Editing a nanobody against an HPt domain protein

The starting design is a nanobody of 116 residues, modelled against an HPt domain-containing protein from Desulfovibrionales. All structures and binding outcomes here are computational predictions, not experimental measurements.

Target: MLGLFETQARERMVQLKAAQAAWDVTAARLCLHSLVNISGAVHAYGMSEQTKALGDAVKNDDRDMAGQLLEALEREVDLVLRQVVVLLAALAKDPASVWDAVLPD

Starting nanobody: EVQLVESGGGQVETGGSLRLSCQASGSIESFLLLAWFRQRPGKEREFVATITILTDSITYGSSVKGRFTISRDNAKSTVYLQMNSLKPEDTAVYYCYARSLNVRSWGQGTQVTVSS

Modelled complex:
């Protein structure tokens, strides 16, 4: 269920980290395009904004900014995955409470 | 943001059927869940049915299971509730609801009245 979504997000982050370590701009931009799509699939607006900002840093050859933004994006992806887990768990346990389930921040 | 508009409510006799529609102003594919809730006179809002987008998992409230069917049509950005074998107890305002991580949207509600 959630496993495929989580696996795709985790795989793209691993690939992005490797691409940035090698400064492979082409590979990094492909990973970032995929992460934008993944963020859109659940309305993860913060993840989407940070992914686009990292894309700009990579495009501008700003390695220091790209490094900082990669760390922030990694934390944001972890948050998004926790939020999805909490929401789906609330649905499975008590569908009546899903409309107001509190998500971690 | 995403707006939801219900239609298809009305008055029907016991044993009858109605089909509710919930039109979204944008794609419904980006929601983790789509649901119907209802509020009966003098009662709190209660769960009717839900469909989880990522898995197409469907759950019904016990009072409607076997009689109601939730479905969706992504191309039309629409969620449906087929209501069969209606009873006076099903009289309520029915609400469409959609949720993802950063979007929570309720429709305005549509009245369903089941007469004896």

Numbering is sequential along each chain. The nanobody's CDR1 and CDR3 meet the target around V42 and H43 and along the helix carrying L87. Its framework aromatics F37, F47 and W106 cover the target loop from P95 to W99. Each step edits the parent sequence, meaning the best design so far, and is compared with it.

1. Q: What does L33H do in CDR1? A: It is disfavored by the calculation. Leucine rests against target V98, and histidine keeps that contact while also reaching target L91. Both partners are hydrocarbon, so a polar ring may suit them poorly despite its extra reach.

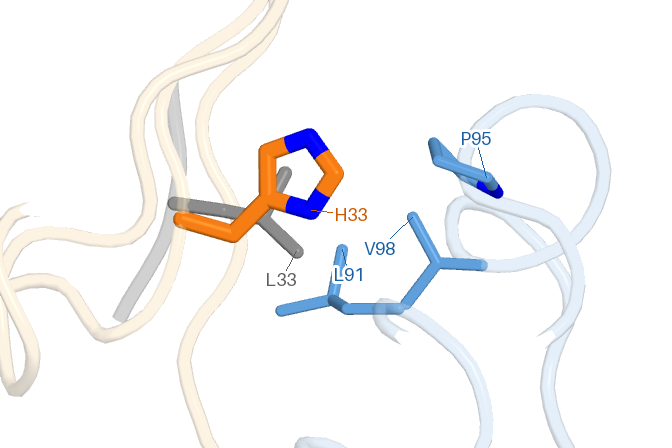
L33H beside target L91, P95 and V98, with the old side chain gray, the new one orange and target residues blue. Dashes in these pictures mark polar contacts in a single prediction; the text follows the consensus of the predictions, so the two can differ.

2. Q: How does T50W/N102I/R104A fare, spanning CDR2 and CDR3? A: The calculation strongly disfavors it, and finds no reliable placement. In the parent, T50 grazes target L91, R104 grazes target W99 and D100, and N102 hydrogen-bonds to the target's H43 backbone while lying against its Y45. Isoleucine cannot make that side-chain bond and tryptophan may crowd, but the blame cannot be divided.

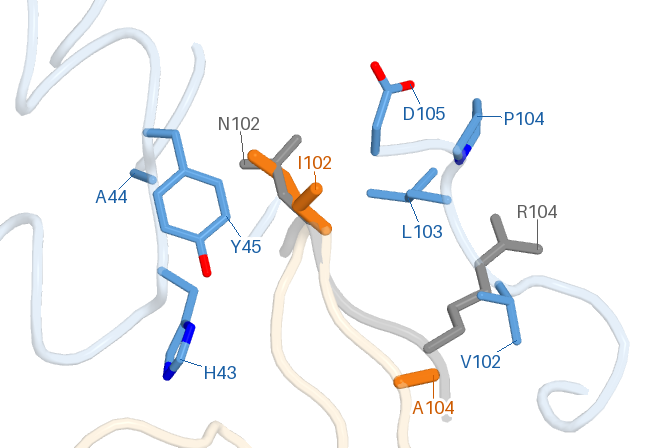
N102I and R104A near target H43, Y45 and L103.

3. Q: What follows from F31A in CDR1? A: This edit is disfavored. The phenyl ring lies against target H43, whereas alanine only brushes target A41. The nanobody's S30 also loses its backbone hydrogen bond to H43, so the ring may help position the loop.

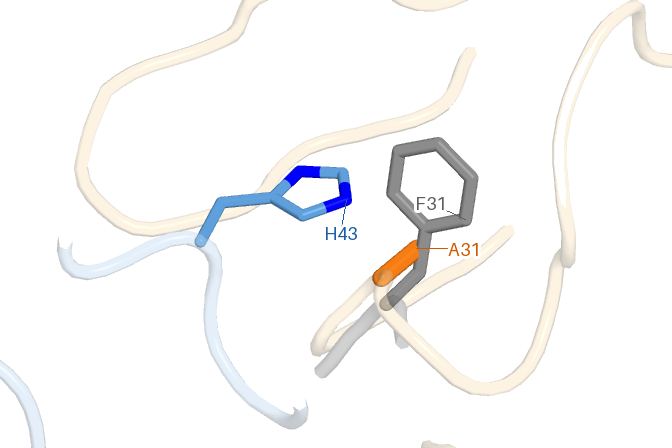
F31A beside target H43.

4. Q: What about T59W/R99T/S100D, in CDR2 and CDR3? A: The set is strongly disfavored, with no dependable pose. The parent's T59 touches target P95, and its S100 hydrogen-bonds to target H43. Its R99 lies along target L87 and bonds to the backbone of target V98 and A101. Threonine probably lacks that reach, though any of these edits could contribute.

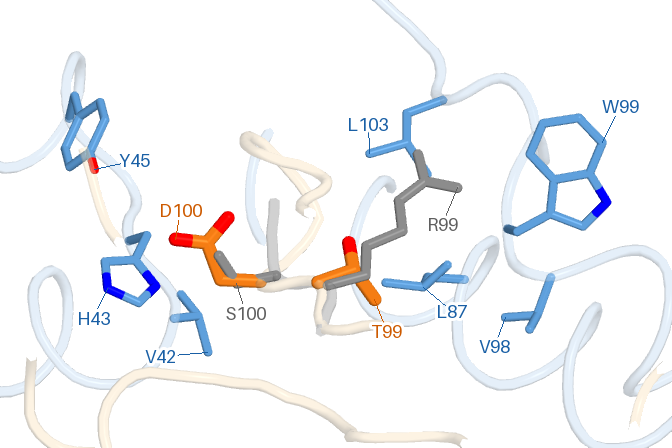
R99T and S100D laid onto the earlier design's pose, near target H43, L87 and V98.

5. Q: What happens with R99G alone? A: The calculation again comes out strongly against the variant and cannot place it with confidence. Glycine has neither arginine's hydrocarbon stem to cover target L87 nor its tip to bond with the target loop. This CDR3 side chain appears to help anchor the complex.

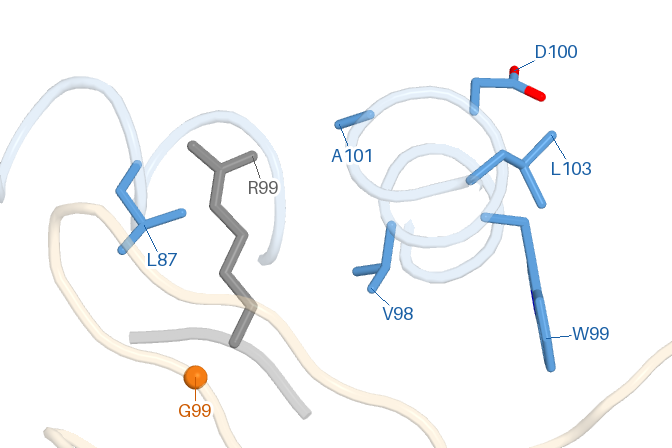
R99G near target L87, V98 and A101.

6. Q: How is Y97L received, at the base of CDR3? A: The calculation is about neutral, so the parent stays. Tyrosine sits against target W99 and hydrogen-bonds to its backbone, while leucine keeps only the nonpolar contact. The nanobody's R104 picks up a bond to that backbone, which may compensate.

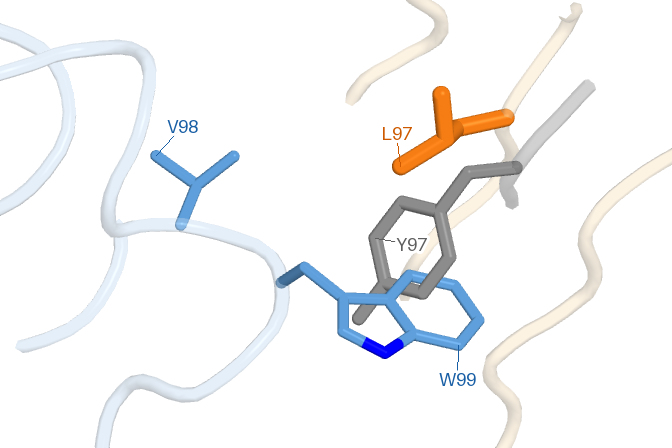
Y97L beside target V98 and W99.

7. Q: Where does T52Q/R99K/S100R lead? A: It is heavily disfavored, and no trustworthy pose emerges. Glutamine puts a longer polar group where CDR2's T52 meets target L91. In CDR3, lysine replaces the arginine reaching the target loop, and a bulky arginine replaces the serine bonded to target H43. This step cannot separate their effects.

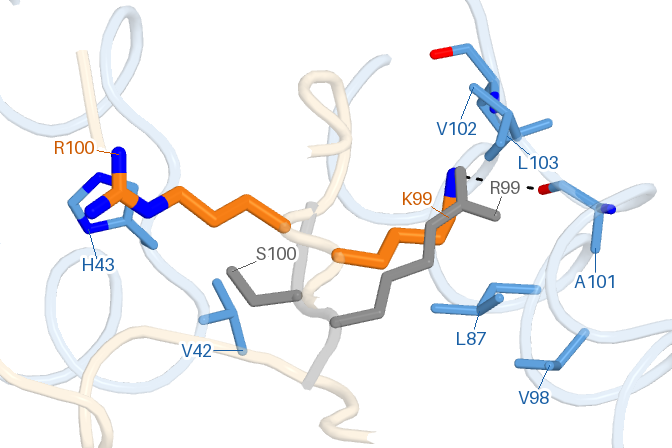
R99K and S100R near target H43, L87 and V98.

8. Q: And R99K by itself? A: It too is strongly disfavored, again without a convincing placement. Lysine keeps the positive charge, so charge alone is not enough. Arginine's longer reach and flat, branched tip probably fit the backbone of target V98 and A101 better.

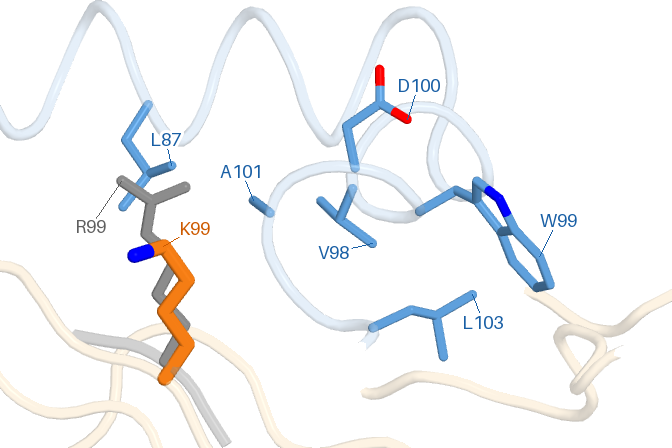
R99K near target L87, V98 and A101.

9. Q: What does L32I do in CDR1? A: The calculation favors it, and it joins the parent sequence. Isoleucine keeps leucine's contacts with target V42 and L87 and adds target V84. The nanobody's L54 now meets target F5 and V42, while its T52 leaves target L91. Branching closer to the backbone seems to fit this nonpolar patch better.

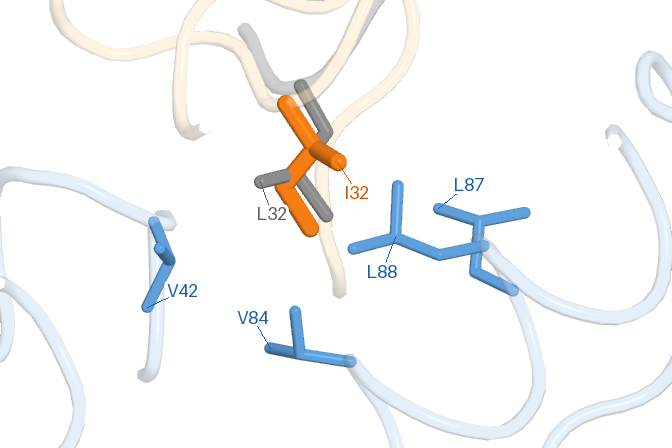
L32I among target V42, V84, L87 and L88.

10. Q: How does S30W fare in the same loop? A: It is disfavored by a wide margin. Serine's backbone hydrogen-bonds to target H43, whereas tryptophan loses that bond and leans on target A41. The large ring plausibly pulls the loop out of position.

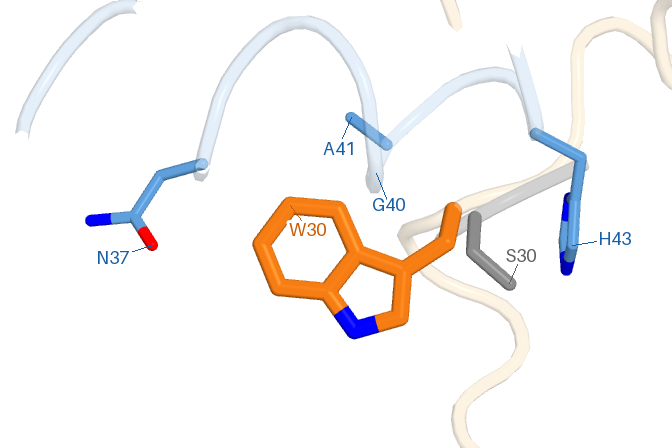
S30W near target G40, A41 and H43.

11. Q: What comes of Y97F/S100G/L101R, all in CDR3? A: The calculation strongly disfavors the set, and the pose shifts. F97 touches target V98 and W99 but lacks tyrosine's hydrogen bond, and G100 gives up serine's bonds to target V42 and H43. L101 pairs backbone to backbone with target V42 and nestles among target V42, V80, Q83 and V84. Arginine instead forms a salt bridge with target E76 and bonds to target Q83, which apparently does not repay the combined losses.

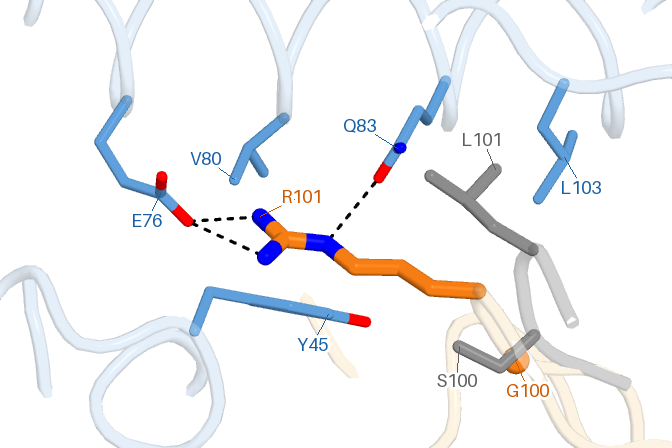
L101R and S100G, with the old binder laid onto the new pose, near target Y45, E76 and Q83.

12. Q: What about F31Q in CDR1? A: This is strongly disfavored. Glutamine hardly reaches target H43, and the nanobody's S30 and S100 both lose their hydrogen bonds to it. As with alanine, removing the ring seems to unsettle the neighbors, though the contacts do not fully explain the larger penalty.

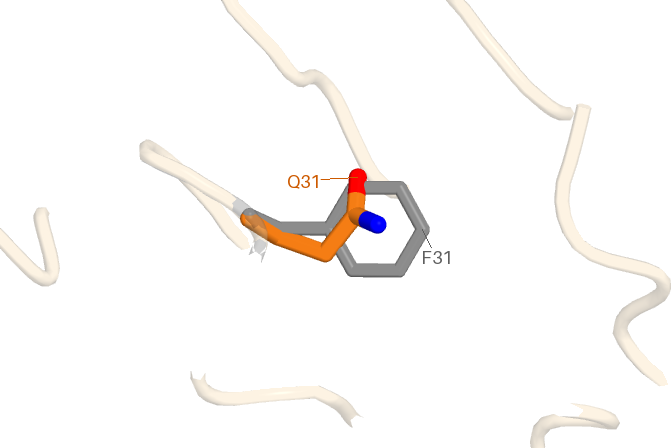
F31Q, with the old binder laid onto the new pose and no target residue close enough to draw.

13. Q: How does N102L go in CDR3? A: The calculation disfavors it sharply. Asparagine bonds to the target's H43 backbone and rests on its Y45, but leucine holds no stable contact. The nanobody's S100 loses its bond to H43, and its V103 loses touch with it. The amide probably organizes this stretch of the loop.

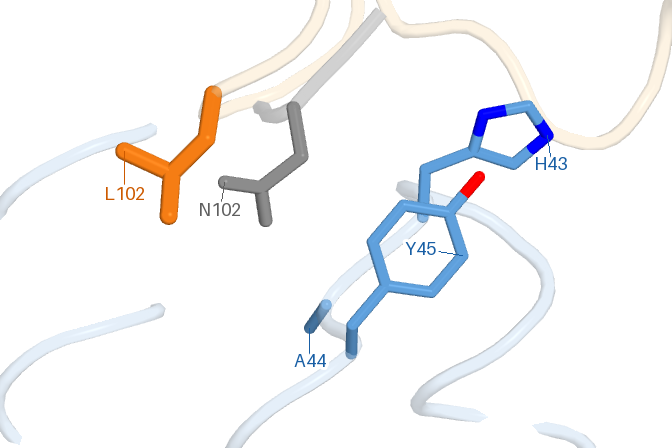
N102L beside target H43, A44 and Y45.

14. Q: What does R99L do? A: It is disfavored, though it keeps a pose. Leucine touches target L87 and V98 but cannot reproduce arginine's bonds to the target backbone. Its nonpolar bulk may preserve part of arginine's role, a part that glycine and lysine apparently fail to supply.

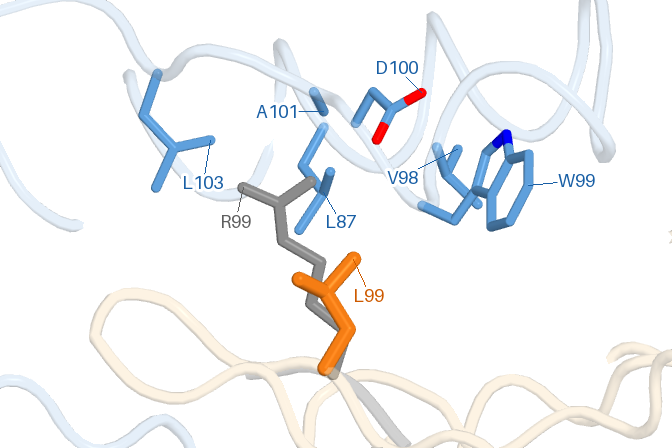
R99L near target L87, V98 and A101.

15. Q: How does T52I/V103T/R104I come out? A: The combination is strongly disfavored. In CDR2, isoleucine settles against target L88 and L91, which threonine only skims. In CDR3, T103 drops valine's contact with target H43, and I104 remains peripheral. The nanobody's F31 contact and its S100 and N102 hydrogen bonds to H43 also go, likely outweighing the gain, though no single edit can be blamed.

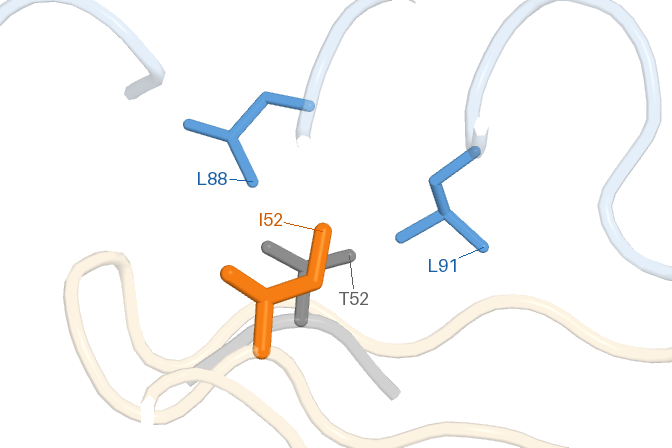
T52I beside target L88 and L91.

16. Q: What happens with L101I in CDR3? A: The calculation sees little difference, and leucine stays. Isoleucine keeps the backbone pairing with target V42 and the contacts with target Q83 and V84, trading target V80 for A44. This pocket seems to accept either branched hydrocarbon.

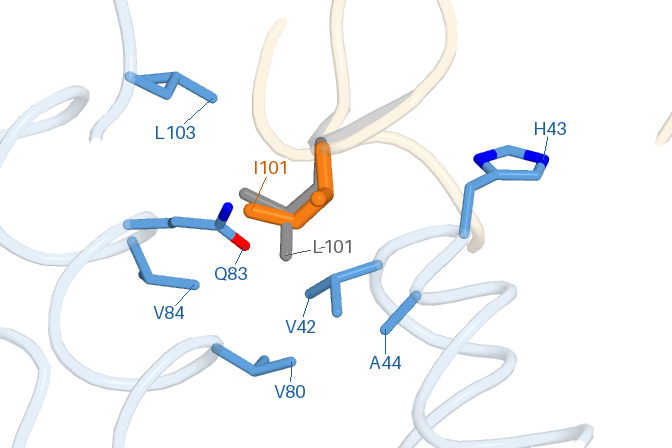
L101I among target V42, A44, V80, Q83 and V84.

17. Q: What follows from S30N/L33F/T52V, in CDR1 and CDR2? A: The set is favored by the calculation and carried forward. N30 keeps the backbone bond to target H43. F33 extends from leucine's contact with target L87 to cover target L91 and V98 too, and V52 rests on target L88. The nanobody's F31 leaves H43, and its R99 loses the bond to target V98. Broader nonpolar coverage plausibly explains the gain, but no edit is tested alone.

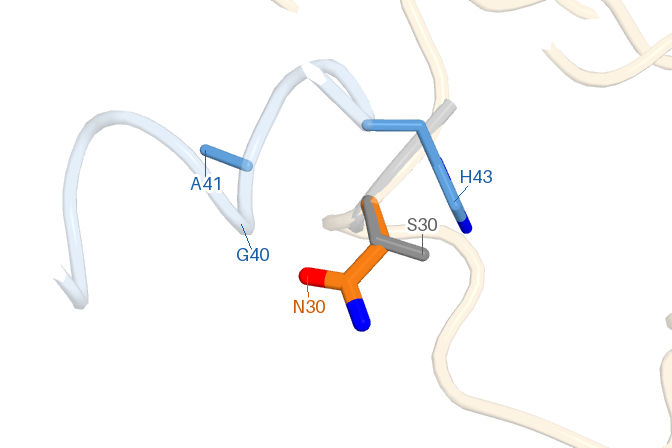
S30N near target G40, A41 and H43.

The best design overall carries S30N/L32I/L33F/T52V. The calculation strongly favors it over the start, with moderate confidence in the predicted interface.

Final nanobody: EVQLVESGGGQVETGGSLRLSCQASGSIENFIFLAWFRQRPGKEREFVATIVILTDSITYGSSVKGRFTISRDNAKSTVYLQMNSLKPEDTAVYYCYARSLNVRSWGQGTQVTVSS

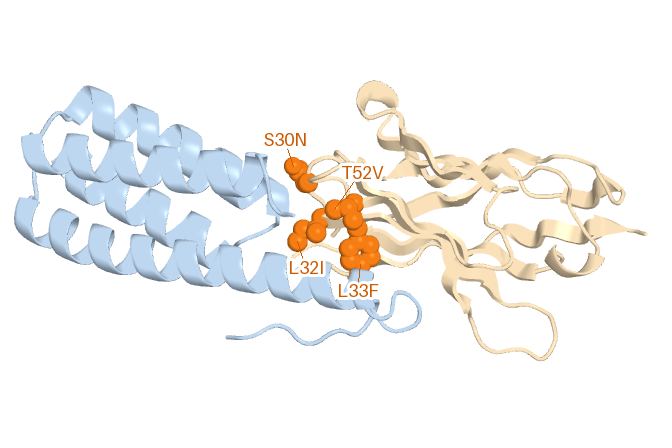
The whole final complex, with the target pale blue, the nanobody pale orange and side chains that differ from the start as orange spheres.

What, then, does this target want? The predictions favor nonpolar coverage of its V42, L87, L88, L91 and V98. The nanobody supplies this with isoleucine at 32 and, supported only as part of a set, phenylalanine at 33 and valine at 52. Position 101 takes leucine or isoleucine, with its backbone paired to target V42. The framework aromatics cover target P95, A96 and W99, helped by tyrosine or leucine at nanobody position 97.

Around target H43, the predictions favor hydrogen bonds from the nanobody's S100, N102 and the backbone of a modest-sized residue at 30. They also prefer the nanobody's R99 and F31 to every replacement tried, even though the final model shows R99 only against target L87 and F31 away from H43. They argue against tryptophan at nanobody position 30, histidine at 33 and leucine at 102, and against gaining new contacts at the cost of the hydrogen bonds around target H43.